Designing a minibinder against a DUF1893 domain protein

The surface covered by the binder was a mostly helical face of the DUF1893 domain-containing protein from Alkaliphilus serpentinus, where exposed nonpolar side chains lay among charged ones. All structures and outcomes here were computed rather than measured, and experiments might tell a different story.

Target sequence: MIIKEVYEMLDIELAKKTLKEEDLTCVMVLNGKVCYTSLEKGLRPLLLPLNQDEDSIRGMVLADRCIGKAAALLAIYGGIKEVYAEVISSSAKELLQEAEIPLQFHQEVEYIKNRLATDMCPMEKMVLDICDPKTAYTTIIEFIRNHAK

Starting binder: QSVPPSVYREYRRLNARLLARRARAAAIGEGNVSPRERRETARLERRVRRVHPPVWADFPEDEKEFLLEILRRLQ

Computed backbone of the complex, before any changes:
Amino acid sequence: MIIKEVYEMLDIELAKKTLKEEDLTCVMVLNGKVCYTSLEKGLRPLLLPLNQDEDSIRGMVLADRCIGKAAALLAIYGGIKEVYAEVISSSAKELLQEAEIPLQFHQEVEYIKNRLATDMCPMEKMVLDICDPKTAYTTIIEFIRNHAK
Amino acid sequence: QSVPPSVYREYRRLNARLLARRARAAAIGEGNVSPRERRETARLERRVRRVHPPVWADFPEDEKEFLLEILRRLQ
Repeated sequence: MIIKEVYEMLDIELAKKTLKEEDLTCVMVLNGKVCYTSLEKGLRPLLLPLNQDEDSIRGMVLADRCIGKAAALLAIYGGIKEVYAEVISSSAKELLQEAEIPLQFHQEVEYIKNRLATDMCPMEKMVLDICDPKTAYTTIIEFIRNHAK
Repeated sequence: QSVPPSVYREYRRLNARLLARRARAAAIGEGNVSPRERRETARLERRVRRVHPPVWADFPEDEKEFLLEILRRLQ
């Protein structure tokens, strides 16, 4: 009888490798499989699936190019199990550590800037005083609804 | 636009301080504001701008299109 040892890459290492090698902005992995990839900036990779189903990303491992406070709060709200960030803001780092979510990162910055690098990212301003993940999600949704009025 | 009391507390706090400084400067006359007070007010203005609640116009056009996609799904 031959027992074949199967070498499996850890989910976080698969996510990091996929992010870098495919030049992506966001990768999510579950049970050894890449479930989601994105080239889009901002909160689209997190907010869109959560808006469709709050359990859609539960237990996944996240690798992202740039994680600010809003992304961290949405990741915690959605039940992300482990995180890699190429760039992370100080507040995002603190939140993930407080939530006891394993975290690796390449670079820490004070805050995430807007695309012109002239000011703080508008989504970061929206959640600046929010520490509760559900409150962050509902605040973002209410901002969107209030534009319609 | 009105914002909930539990959101943007830092903005509300700093903006109130800024308005108080501006009201005092108007009461004593702008020419009577010391250089130190001018510098302190300028620092406060920059800080208020950094924490100012976002408005729709602050978002890039592609992000606006995404947020409108979310809005349609909420309806």

The binder had 75 residues, so higher numbers belong to the target, and lower-numbered target residues are marked as such. Each variant was built from the running best, initially the starting binder, and only improvements were carried forward.

The first variant combined L71V and L74I in helix 3, where Leu71 lay against Ile144, Arg145 and Ala148, and Leu74 against Ile141. After these edits, the binder was predicted to hold the target more loosely than the running best did. Val71 no longer reached Ala148, and Ile74 traded Ile141 for target Asn51. Beta-branched side chains may have fitted this helical face less well.

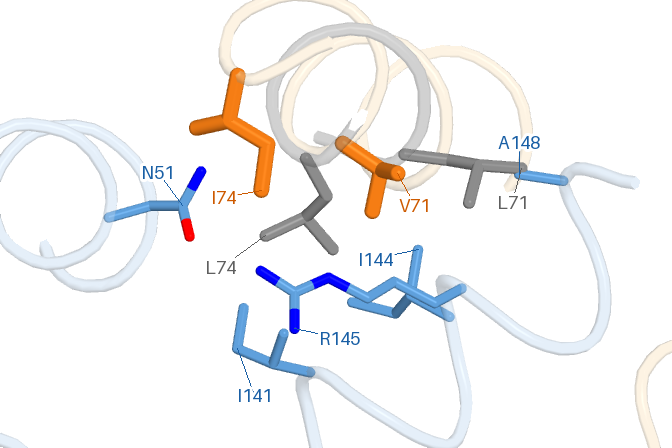
L71V and L74I near target Asn51, Ile141 and Ile144, with old side chains gray, new ones orange and target residues blue. Only one of the repeated predictions is pictured each time, with dashes for its possible hydrogen bonds; the text follows the consensus of the predictions, so the two can differ.

V7S and R73I changed a valine that grazed Met126 and Thr139 and an arginine resting on target Leu48. This variant was modelled as much the weaker binder. It could not be placed reliably on the target, so no contacts explained the result.

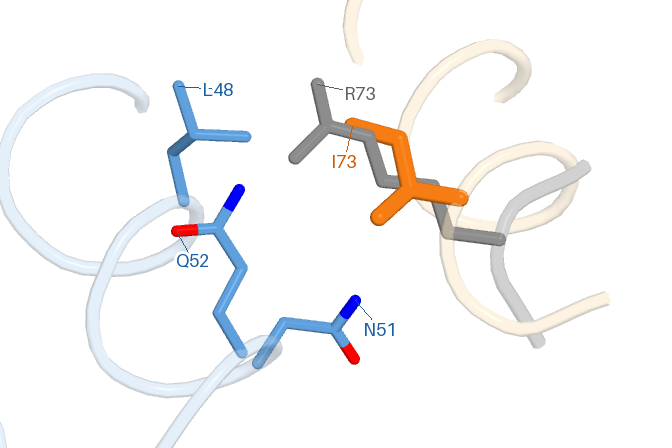
R73I beside target Leu48, Asn51 and Gln52.

E10Y and L74W replaced Glu10, whose backbone hydrogen-bonded to Asp129, and Leu74, which touched Ile141. The predicted outcome against the running best was a large loss. No dependable pose emerged. Tryptophan may have been too bulky, but either edit could have been responsible.

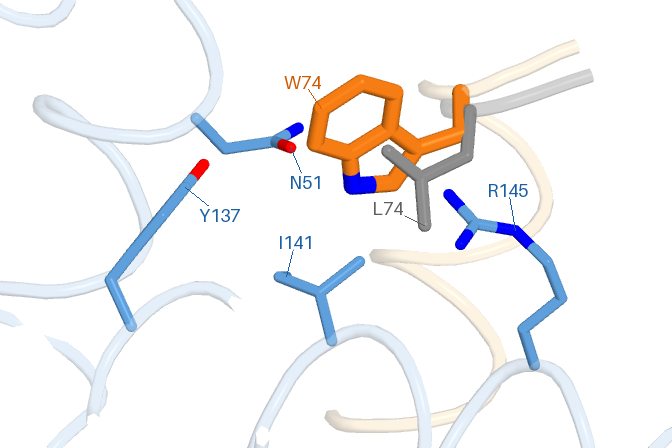
L74W among target Asn51, Tyr137, Ile141 and Arg145.

L67M altered a helix 3 leucine that sat against Ile144. The result was a tighter predicted binder and became the running best. Met67 kept that contact, while binder Glu69 gained target Leu48 and Ile70 gained target Leu47, although Trp56 lost its hydrogen bond to His147. The flexible methionine perhaps let the helix settle more comfortably.

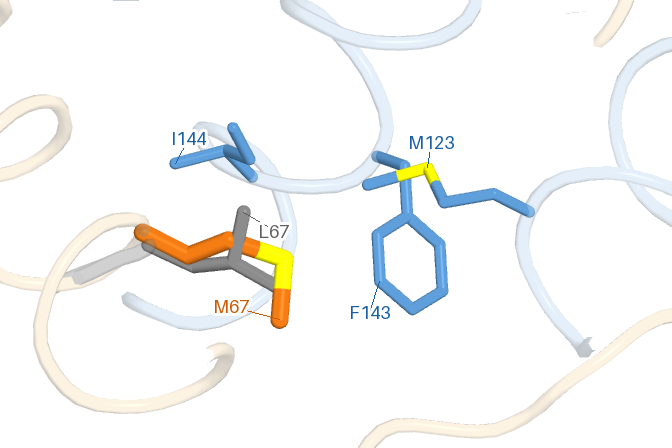
L67M beside target Met123, Phe143 and Ile144.

R49H and E69F came next. Arg49 had a backbone hydrogen bond to Lys125, and Glu69 formed a salt bridge with target Arg44 while touching target Leu48. The prediction amounted to a large setback. In a shifted pose, His49 bonded to the Lys125 backbone and met Leu128, while Phe69 retained only the leucine contact. Losing the salt bridge and several helix 1 contacts probably hurt.

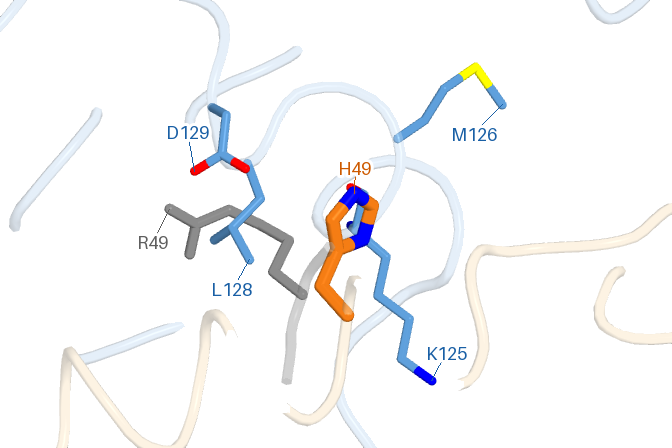
R49H near target Lys125 and Leu128, with the old binder laid onto the new pose.

F59M and M67F exchanged the side chains of Phe59, nestled among Pro122, Met123, Met126 and Phe143, and Met67, on Ile144. Afterwards the binder's computed hold was far looser than that of the running best. There was no trustworthy pose to inspect, though a rigid ring at 67 might have crowded the interface.

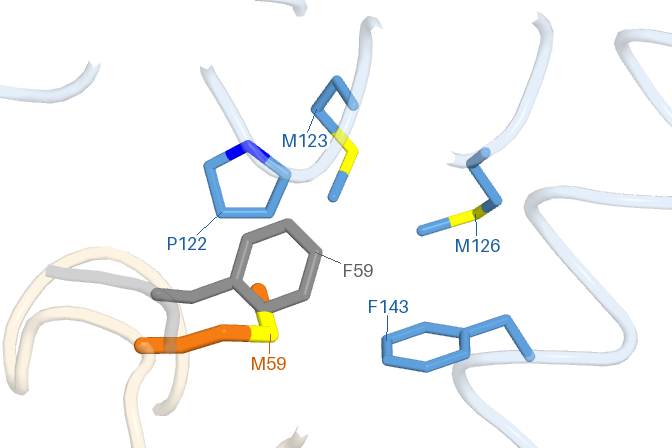
F59M among target Pro122, Met123, Met126 and Phe143.

R50T shortened a helix 2 arginine that only brushed Asp119, Met120 and Lys125. This variant was predicted to be the weaker binder. Thr50 made no lasting contact, and the binder moved, bringing Tyr11 onto Asp119 and Lys125 but taking Tyr8 off Met126. A short, branched residue may have suited this helix poorly.

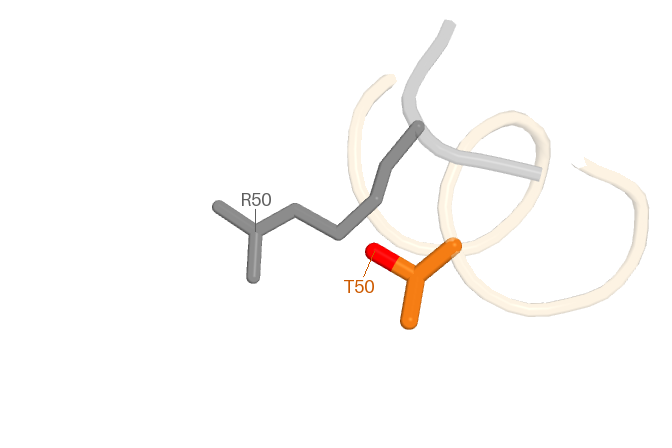
R50T, with the old binder laid onto the new pose.

I70E and R73L replaced Ile70, which lay on the target's Leu47, Leu48 and Ile144, and Arg73, by then against target Gln52. The computed outcome was a large loss, with no credible pose. Pressing a carboxylate into a nonpolar patch was a likely cause, although I70E was not tested alone.

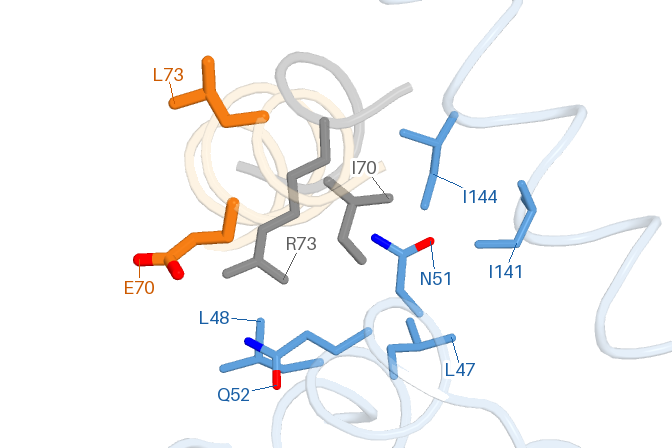
I70E and R73L near target Leu47, Leu48, Gln52 and Ile144.

Y8F removed the hydroxyl from a helix 1 tyrosine resting on Met126. It gave a looser predicted binder than the running best. Phe8 lay against Tyr111 and Met120 instead, and Val7 lost Ile130. The hydroxyl may have helped position the helix, though no hydrogen bond to the target accounted for this.

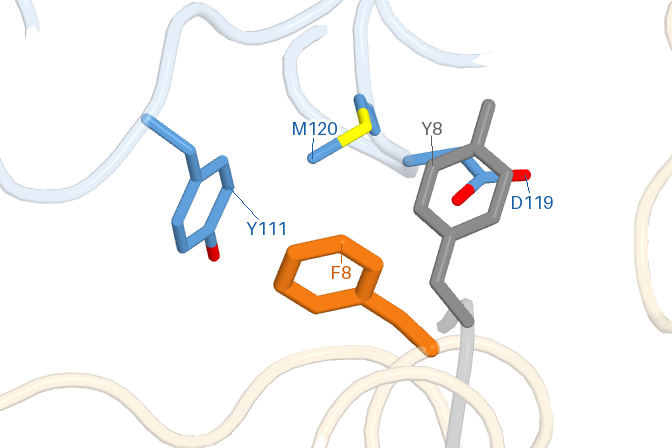
Y8F near target Tyr111, Asp119 and Met120, with the old binder laid onto the new pose.

R50M and R73M replaced the arginine skimming Asp119, Met120 and Lys125 and the one touching target Gln52. The prediction was an improvement, and both edits joined L67M in the running best. Met50 settled against Tyr111 and Met120, Met73 met target Leu48, and Met67 gained Phe143. Methionine plausibly offered these nonpolar partners reach without charge, but the credit could not be divided.

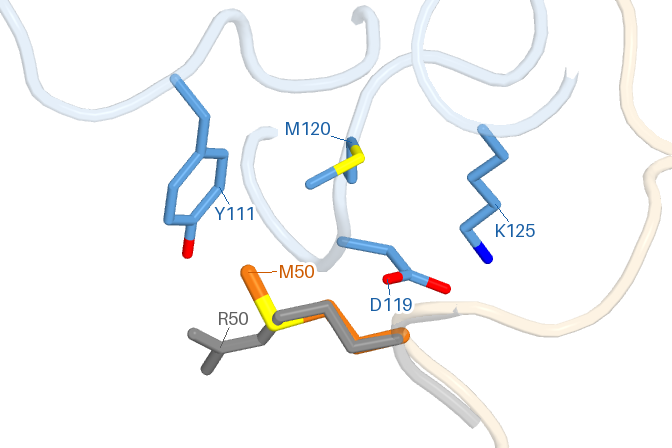
R50M beside target Tyr111, Asp119, Met120 and Lys125.

V7L and P54V changed Val7, on Ile130, and Pro54, which sat in helix 2 against Pro122, Lys125 and Met126. After these edits, the binder was expected to hold on far more tightly, and it became the running best. Neither new side chain touched the target steadily. Instead the pose shifted, so that Ser2 hydrogen-bonded to Asp119 and the Val3 backbone to Lys125, while the backbone bonds from Arg9, Glu10 and Arg49 disappeared. Removing a helical proline may have allowed this reseating, though V7L could also have contributed.

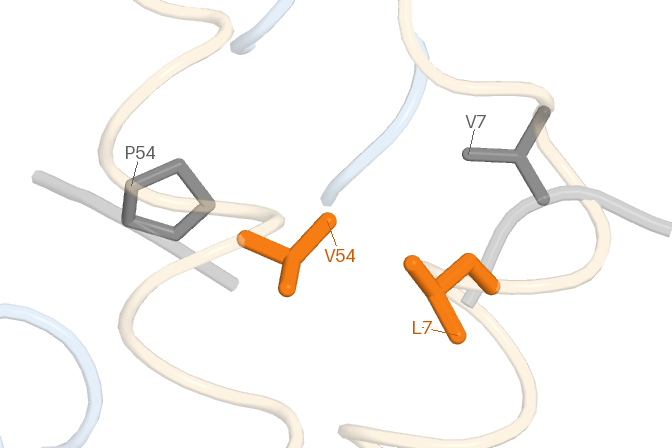
P54V and V7L, with the old binder laid onto the new pose.

F66L and L71A trimmed Phe66, on the target's Arg44 and Leu47, and Leu71, on Ile144, Arg145 and His147. The variant was modelled as neither stronger nor weaker than the running best. Leu66 kept target Arg44 and Ala71 scarcely reached Ile144, but Glu69 and Ile70 picked up the target's Leu48 and Leu47, perhaps compensating.

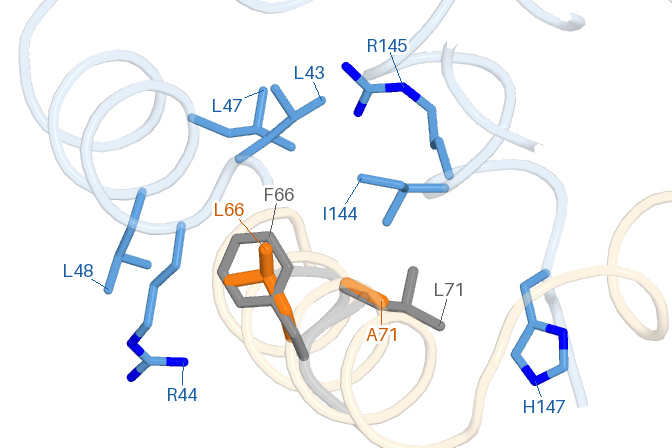
F66L and L71A near target Arg44, Leu47, Ile144 and His147.

P5I and F59M altered Pro5, against Lys125, and the loop residue Phe59, against Pro122, Met123 and Phe143. The predicted outcome was a wash. Ile5 added Leu128, Arg12 lost its bond to the Lys125 backbone, and Met59 kept the ring's partners, suggesting that this site needed nonpolar bulk more than aromaticity.

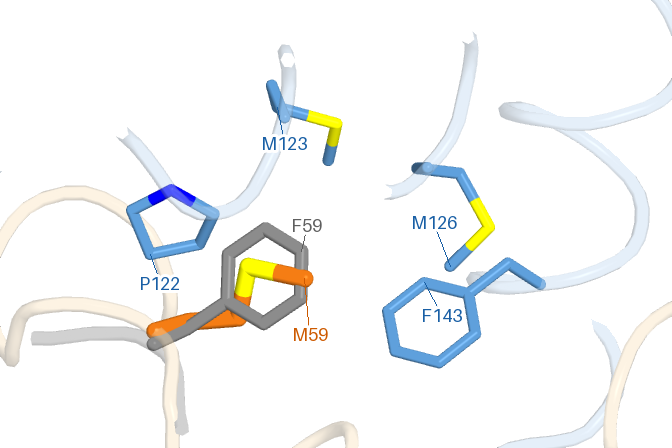
F59M beside target Pro122, Met123 and Phe143.

P60V and E63Q changed two partners of Arg115, which lay against Pro60 and formed a salt bridge with Glu63. The resulting binder was computed to be far looser than the running best. Val60 had no steady partner, and Gln63 only grazed the target's Lys41 and Gly42. Lost charge pairing, a less rigid loop, or both could have explained it.

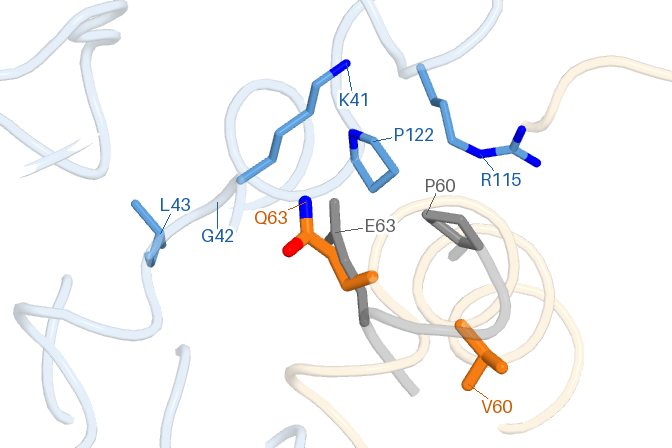
E63Q and P60V near target Lys41, Gly42 and Arg115.

S2K and P5A replaced Ser2, hydrogen-bonded to Asp119, and Pro5, on Lys125. In sum, the predicted change was neutral. Lys2 bonded to the Thr118 backbone instead and Ala5 still touched Lys125, so the amino terminus seemed adaptable.

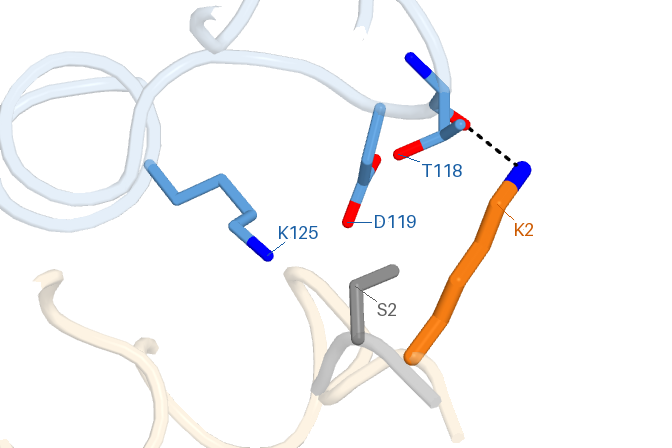
S2K beside target Thr118, Asp119 and Lys125.

L19R and D58E changed Leu19, which leaned on Glu142, and Asp58, salt-bridged to Lys125. Afterwards the modelled hold was about as tight as that of the running best. Arg19 paired with Glu142, while Glu58 kept the bridge and touched Pro122 but approached the like-charged Asp119. Attraction and repulsion may have cancelled.

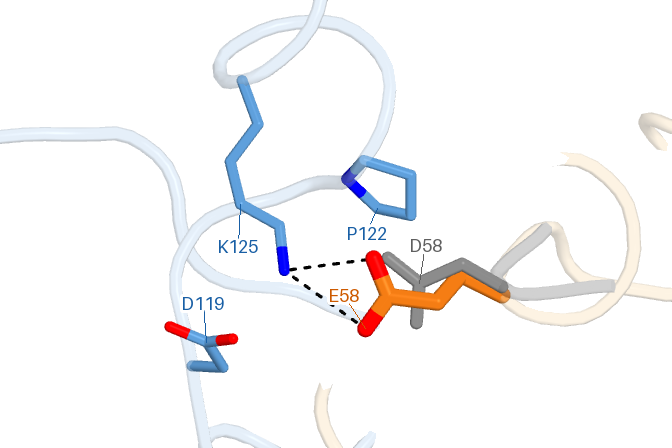
D58E among target Asp119, Pro122 and Lys125.

Y8L and R9G replaced Tyr8, spread over Pro122, Lys125 and Met126, and Arg9, salt-bridged to Asp129. This variant was by far the weaker predicted binder. Leu8 lost Pro122, Gly9 made no stable contact, and Val3 and Pro5 let go of Lys125. Besides removing a charge pair, glycine may have destabilized helix 1.

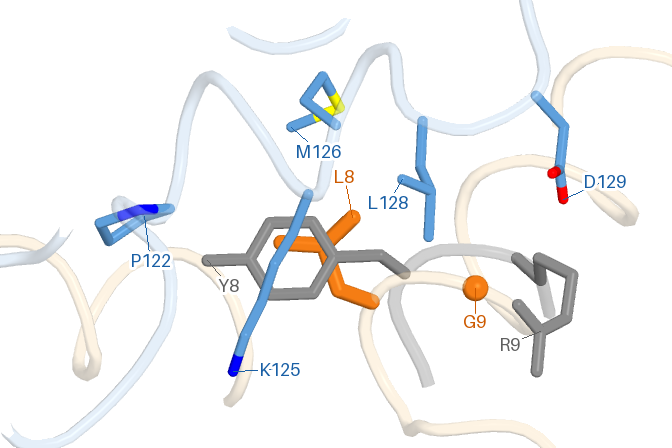
Y8L and R9G near target Pro122, Lys125, Met126 and Asp129.

D58Y put an aromatic ring in place of the aspartate paired with Lys125. Against the running best, the computed outcome was a large loss. Tyr58 merely brushed Pro122, Pro5 and Arg12 lost contacts with Lys125, and Pro60 left Arg115. Since glutamate had been tolerated here, the negative charge was probably what mattered.

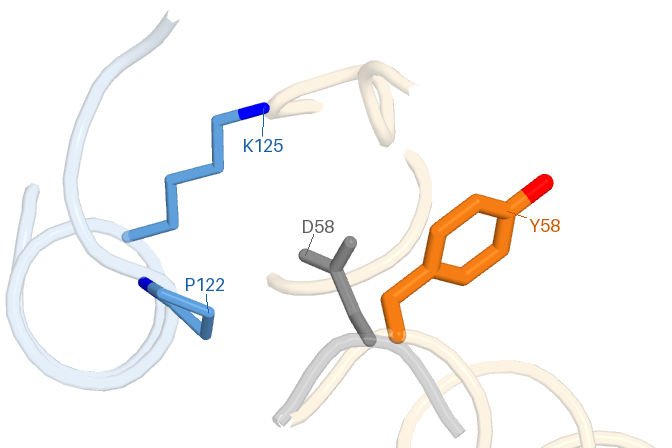
D58Y beside target Pro122 and Lys125.

P60Q changed the loop proline lying against Arg115. The resulting binder was predicted to be about as tight as the running best. Gln60 hardly touched the arginine, so proline appeared dispensable. That pointed toward E63Q in the earlier pair, although valine might have behaved differently from glutamine.

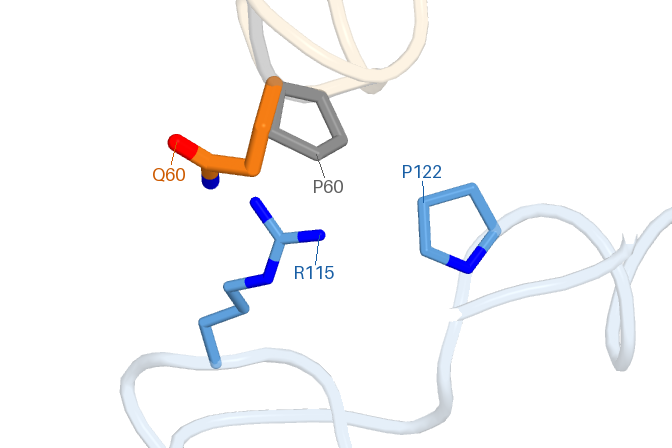
P60Q beside target Arg115 and Pro122.

The best design overall carried V7L, R50M, P54V, L67M and R73M, and was predicted to bind far better than the start.

Final binder: QSVPPSLYREYRRLNARLLARRARAAAIGEGNVSPRERRETARLERRVRMVHPVVWADFPEDEKEFMLEILRMLQ

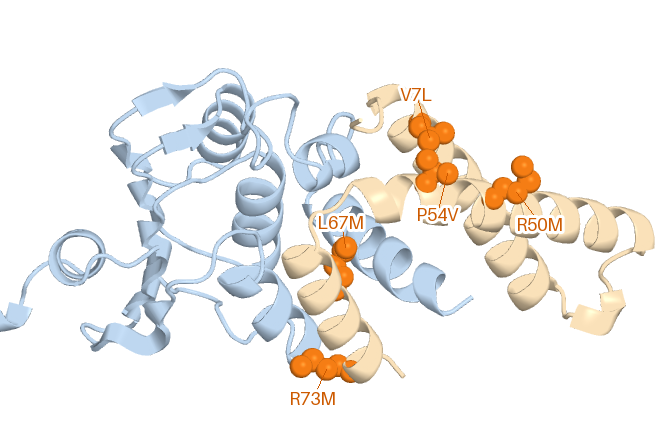
The final complex, with the target pale blue, the binder pale orange and side chains that differ from the start as orange spheres.

The predictions favored a nonpolar core against the target's Leu47, Leu48, Met123, Phe143 and Ile144, supplied by phenylalanine or methionine at binder position 59, methionine at 67 and isoleucine at 70. Around it they favored complementary charges: an acid at 58 for Lys125, Asp62 and Glu63 for Arg115, Glu69 for target Arg44, and Arg9 and Arg12 for Asp129. Of these charged positions, only 58 was tested alone. They also favored tyrosine at 8 over Met126, the methionine pair at 50 and 73, and Leu7 with Val54, which apparently acted through the binder's seating.

The predictions argued against removing the acid at 58, the hydroxyl at 8 or the long side chain at 50. Less certainly, because the edits came in pairs, they disfavored a charge at 70, glycine at 9, uncharged residues at 63 or 69, and aromatic bulk at 67 or 74.